# A minibinder against a DUF2147 domain protein

The surface covered by the starting binder, a helical miniprotein of 75 residues, lay across several strands and neighbouring loops of a DUF2147 domain-containing protein from Alphaproteobacteria. It mixed hydrophobic patches with charged side chains. All structures and changes in binding described here were predicted, and none was measured.

Target sequence: MASILPLILAMAAADTAGQAHAGLTPFGRWQTPDRGGIVELYACGAALCGKIVGGANPVERDTKNKNPDLRNRLLMGLVFMTGFRGGPRAWSGGKIYRPADGGTYSGTIRLVGENRLTLTGCIVWPLCRTQNWQRIIPPRQ

Starting binder: PSSFFFFGSRGSAEERRQVIAFLRRVLRESDSPFLREAAARALERKDEEDFHDAAVELIKEGMEREEEERRRRQQ

The binder's N-terminal loop lay across the target's strands, helix 1 met target V124, P126 and L127, and helix 3 ran past target I123 and R129. Each round mutated the best design so far, called the reference, which was replaced only when a variant did better.

## Round 1: F4W/K60I

F4W/K60I was predicted to impair binding. In the binder's loop, F4 had rested on target I52, G54, G55 and L75, while K60 in helix 3 had formed a salt bridge with target D101. The variant could not be placed reliably, so extra bulk and lost charge were only possible explanations.

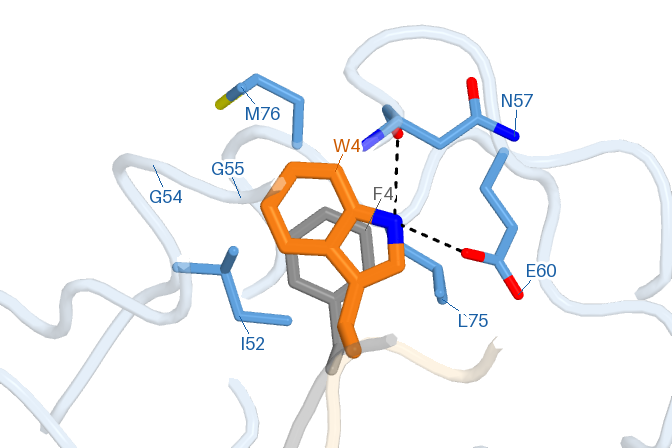
F4W near target I52, G54, G55 and L75, with the old side chain gray, the new one orange and target residues blue. These views use one predicted model apiece and draw its polar contacts as dashes; the text goes by what most predictions agree on, which may be fewer bonds.

## Round 2: H52L/K60V

The modelled interaction got weaker with H52L/K60V. Binder H52, in helix 3, had hydrogen-bonded to target R129 and the backbone of C128. Leucine cannot make those bonds, nor can valine replace the K60 salt bridge, but the complex was too uncertain to show which mattered.

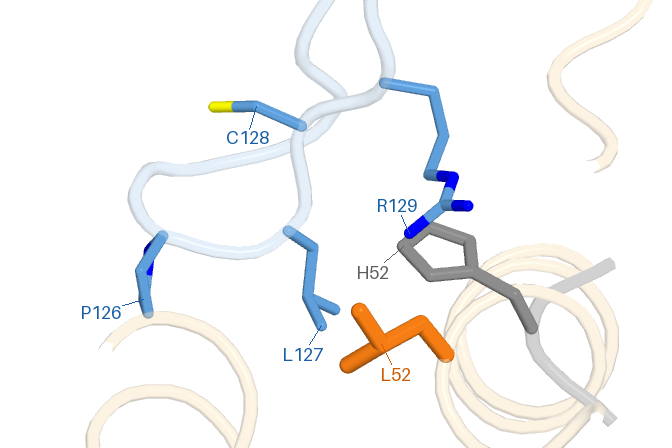
H52L beside target L127, C128 and R129.

## Round 3: S3D/F6L/V56W

S3D/F6L/V56W was predicted to be beneficial and became the reference. In helix 3, V56 had packed only against target I123, whereas tryptophan spread over Y105, G121, C122, I123, L127, C128 and R129. Binder E57 also gained a salt bridge to target R129. In the loop, D3 remained peripheral and L6 gave up phenylalanine's packing on target R98. The broad indole ring was the likeliest source of the gain, though it was not tested alone.

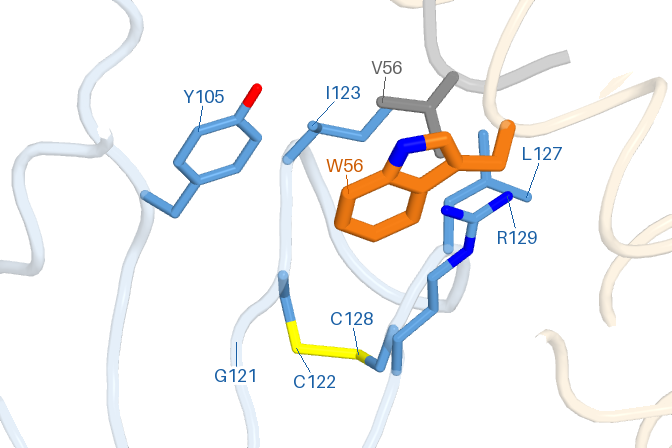
V56W with target Y105, G121 to I123 and L127 to R129.

## Round 4: F5M/F22V/E57R

F5M/F22V/E57R was predicted to be highly damaging. In the reference, loop residue F5 lay on target R129 and T130, and F22 in helix 1 covered target V124, P126 and L127. Valine offered less covering surface, and E57R put a positive charge where an acid had paired with target R129. Either could have hurt, but no dependable binding arrangement emerged.

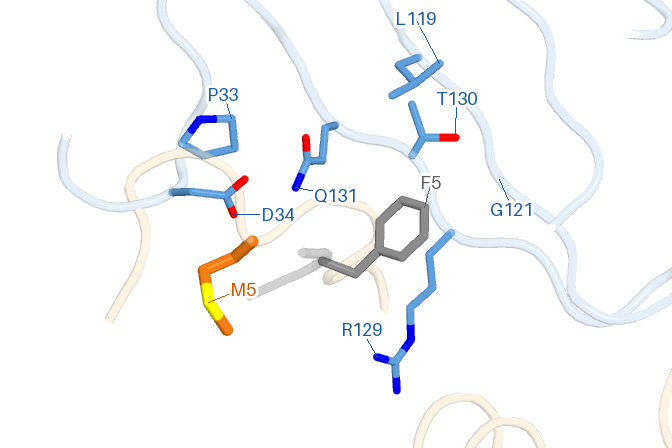
F5M laid onto the reference pose, near target R129, T130 and Q131.

## Round 5: A55E/E64Q

With A55E/E64Q, both in helix 3, the modelled interaction got much weaker. A55 had only brushed target L127, and glutamate formed a salt bridge with target R129. Q64 lost a marginal contact with target K66. Elsewhere, binder Q18 left target W125 and P126, and binder K60 approached the similarly charged target R98. These changes may have outweighed the new ion pair.

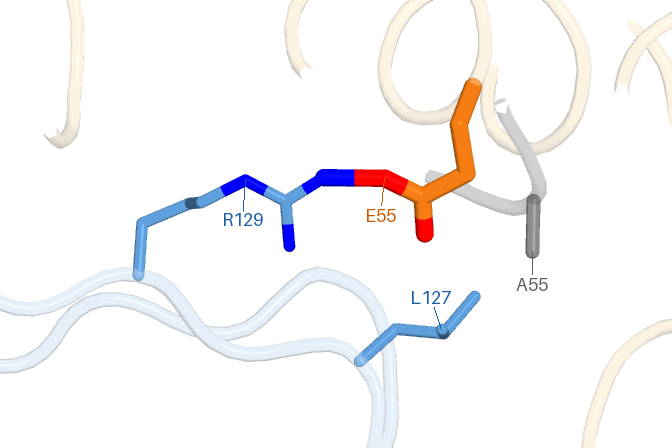
A55E beside target L127 and R129.

## Round 6: H52F/A55F

H52F/A55F was predicted to impair binding severely. Phenylalanine could not keep H52's hydrogen bond to the target C128 backbone, and a second ring replaced the small alanine beside target L127. Crowding was plausible, although the variant's position on the target was unresolved.

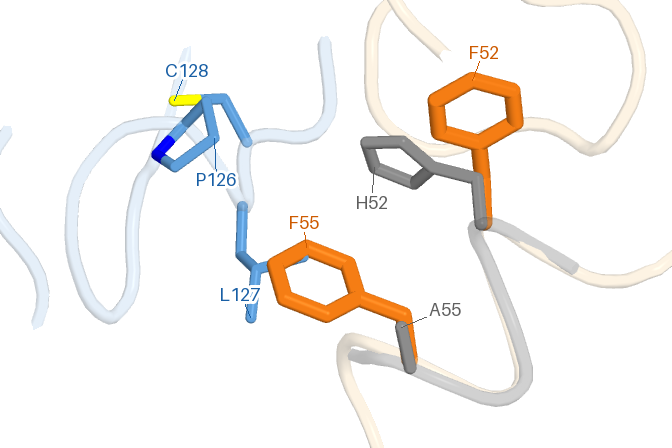
H52F/A55F laid onto the reference pose, beside target P126, L127 and C128.

## Round 7: S2D/D3S/E66D

S2D/D3S/E66D was predicted to be neutral, and the reference stayed. The binder shifted, and its loop traded glancing contacts for a salt bridge between D2 and target R116, with no net benefit. Binder position 66, in helix 3, had no lasting contact with either acid.

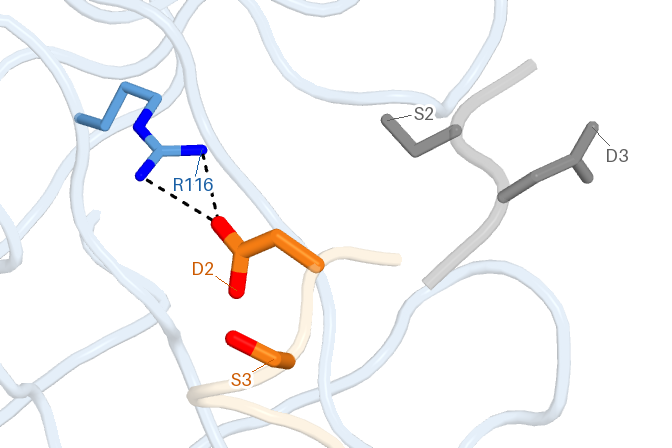
S2D/D3S with target R116, the old binder laid onto the new pose.

## Round 8: F5Y/K60Y/R71N

A weaker modelled interaction followed F5Y/K60Y/R71N. The binder moved, and Y5 lay against target R35, with a backbone hydrogen bond to R98, where F5 had met R129 and T130. Y60 packed on target I123 but surrendered lysine's salt bridge to D101, a plausible cost. Binder position 71, in helix 3, stayed out of the interface.

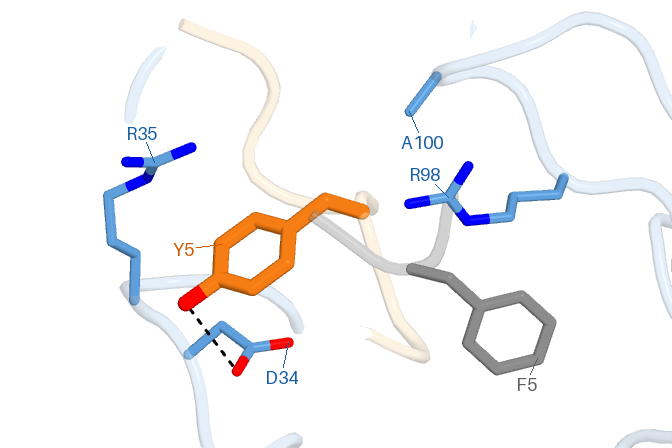
F5Y near target R35 and R98, the old binder laid onto the new pose.

## Round 9: G8P/W56V

G8P/W56V was predicted to be deleterious. Loop residue P8 gained a backbone hydrogen bond to target R129, but valine shrank tryptophan's wide footprint to target I123 alone. Binder E57 also came near the negative target D101. The lost packing seemed the most likely cause.

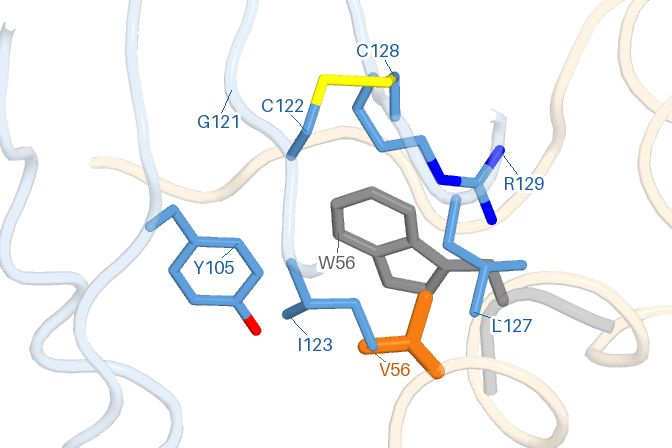
W56V with target Y105, I123, L127 and R129.

## Round 10: D3K/W56V

D3K/W56V weakened the modelled interaction. Binder K3, like the aspartate, only skimmed the target. V56 reached target I123, L127 and R129 but left Y105, G121, C122 and C128 without its cover. Seeing this loss alongside a different loop mutation strengthened the case for tryptophan.

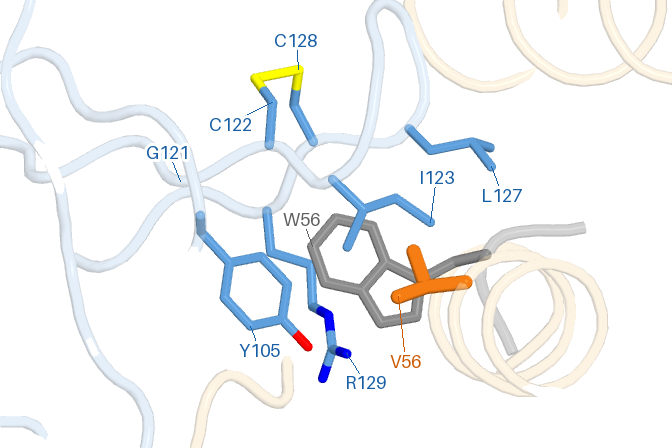
W56V among target Y105, G121 to I123 and L127 to R129.

## Round 11: F5V/Q18L/V19L

The predicted effect of F5V/Q18L/V19L was damaging. Binder V5 no longer held any contact, perhaps because it was too short. In helix 1, Q18 had packed against target W125 and P126, whereas leucine only grazed P126. L19 kept valine's contact with target L127, so a more hydrophobic helix brought no evident extra packing.

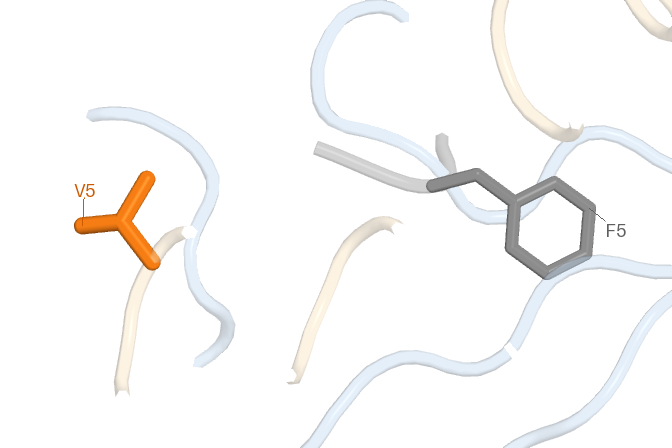
F5V, the old binder laid onto the new pose, with no target residue near enough to draw.

## Round 12: F22H/W56Y

F22H/W56Y was predicted to impair binding. The pose changed, although binder H22 still met target V124, P126 and L127, a nonpolar patch probably better suited to phenylalanine. Y56 retained target I123 and L127 to R129 but missed Y105, G121 and C122, suggesting that a single ring was too small.

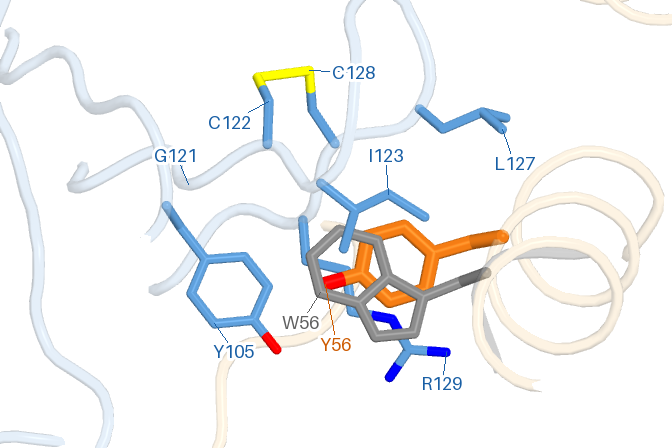
W56Y with target Y105, G121, I123, L127 and R129.

## Round 13: E57L/I59Q

The modelled interaction became weaker with E57L/I59Q in helix 3. Leucine removed the salt bridge to target R129, and glutamine kept isoleucine's contact with target L127 but lost I123. New packing between binder M63 and target V124 apparently did not compensate.

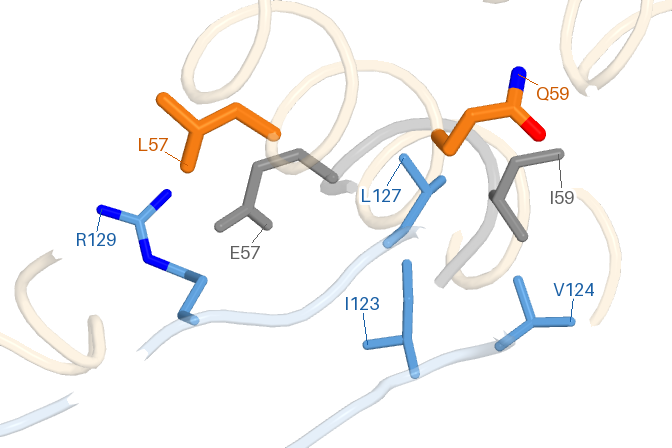
E57L/I59Q near target I123, V124, L127 and R129.

## Round 14: S2Y/F5L

S2Y/F5L was predicted to improve binding and was carried forward as the reference. S2 had scarcely met the target, but tyrosine lay across target I52, G55, E60 and L75 and hydrogen-bonded to the N57 backbone. L5 packed on target Y105 and G121, with backbone hydrogen bonds to R98 and R129. Binder D3 also gained a salt bridge to target R98. The pair seemed to seat the whole loop better, and neither could be credited alone.

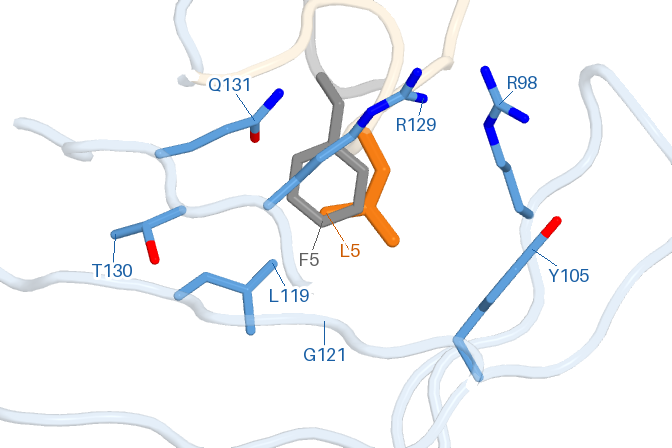
F5L among target R98, Y105, G121 and R129.

## Round 15: L5D/G8E/K60V

L5D/G8E/K60V was predicted to be deleterious. Binder D5 lost all of leucine's contacts, as might be expected of a charge at a nonpolar site, and Y2 came away from target I52, G55 and N57. E8 only brushed target N132. V60 retained target I123 but lost Y105 and the salt bridge to D101.

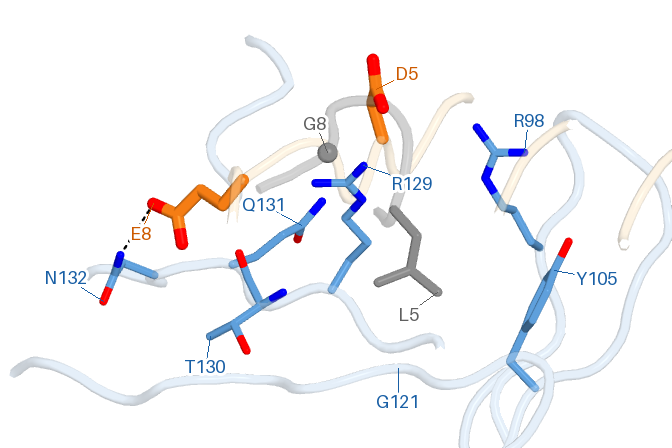
L5D/G8E near target R98, Y105, R129 and N132.

## Round 16: E57L/I59L

E57L/I59L made the modelled interaction much weaker. The salt bridge to target R129 disappeared again, and L59, though as hydrophobic as isoleucine, kept target L127 while losing I123. Shape therefore may have mattered at binder position 59. The contacts did not explain why this loss was larger than in round 13.

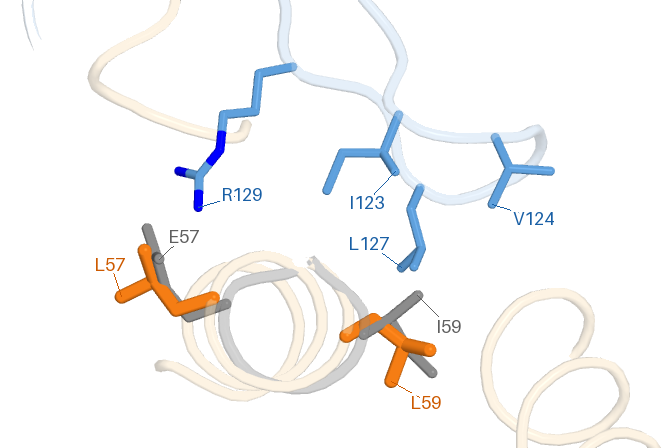
E57L/I59L beside target I123, V124, L127 and R129.

## Round 17: Y2K/D3L/L5Q

Predicted binding was impaired by Y2K/D3L/L5Q. Binder K2 abandoned the tyrosine's patch and merely grazed target A100, while L3 lost the salt bridge to target R98. Q5 exchanged leucine's packing and hydrogen bonds for a backbone bond to target D34. The loop appeared to have lost much of its hold.

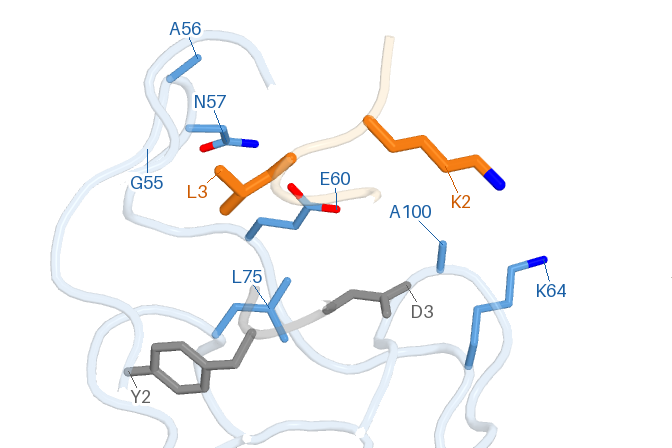
Y2K/D3L near target G55, N57, E60, L75 and A100, the old binder laid onto the new pose.

## Round 18: F4G/F7S

F4G/F7S was predicted to be advantageous and became the reference. G4 gave up packing on target T32, V39, I52 and F80 but kept a backbone hydrogen bond to Q131. S7 replaced packing on target Q131 with a hydrogen bond to D34. Binder L5 now reached target F80, and L6 reached I96 and Y105, although D3 lost its salt bridge to target R98. Removing the rings may have let the leucines settle against the strands.

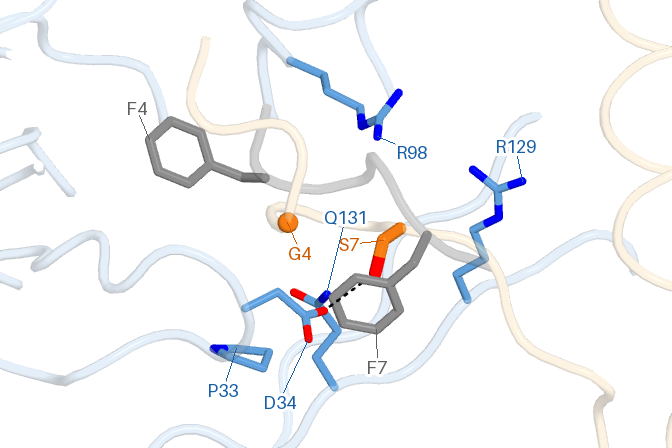
F4G/F7S near target D34, R98 and Q131, the old binder laid onto the new pose.

## The resulting design

The round 18 variant was the best overall, carrying S2Y/S3D/F4G/F5L/F6L/F7S/V56W. It was predicted to bind far better than the starting design, and its interface was modelled with confidence.

Final binder: PYDGLLSGSRGSAEERRQVIAFLRRVLRESDSPFLREAAARALERKDEEDFHDAAWELIKEGMEREEEERRRRQQ

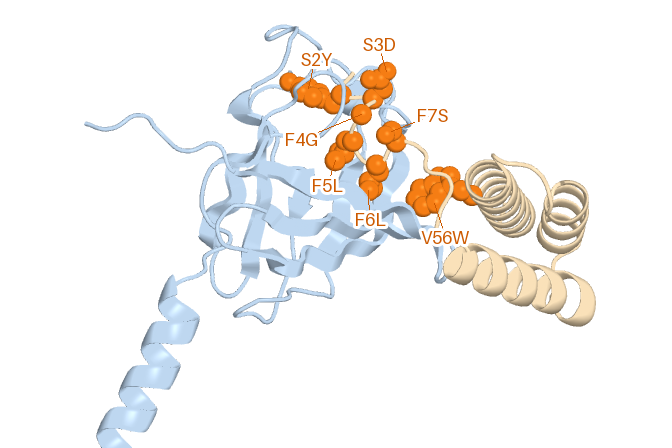
The final complex, with the target pale blue, the binder pale orange and the changed side chains as orange spheres.

## What the target wanted

Most of this evidence came from combined mutations, so individual preferences remained inferences. In helix 3, the predictions favored tryptophan at binder position 56, spanning target Y105 to the I123 and L127 patch. Around it they favored H52 for the target C128 backbone, acids at 53 and 57 for target R129, isoleucine at 59, and lysine at 60 for target D101. In helix 1, Q18, V19 and F22 covered target V124 to L127.

In the binder's loop, the predictions favored tyrosine at 2 against target I52 and L75, and leucines at 5 and 6 against target F80, I96 and Y105. Small residues at 4 and 7 accompanied backbone hydrogen bonds from the loop to target R98, R129 and Q131. D3 finally paired with target R35.

The predictions argued against shrinking binder W56 or F22, removing the charge at 57 or 60, replacing H52 with a hydrophobic residue, enlarging A55, or putting a polar side chain at 5. An added salt bridge was not enough to improve predicted binding when other contacts were lost.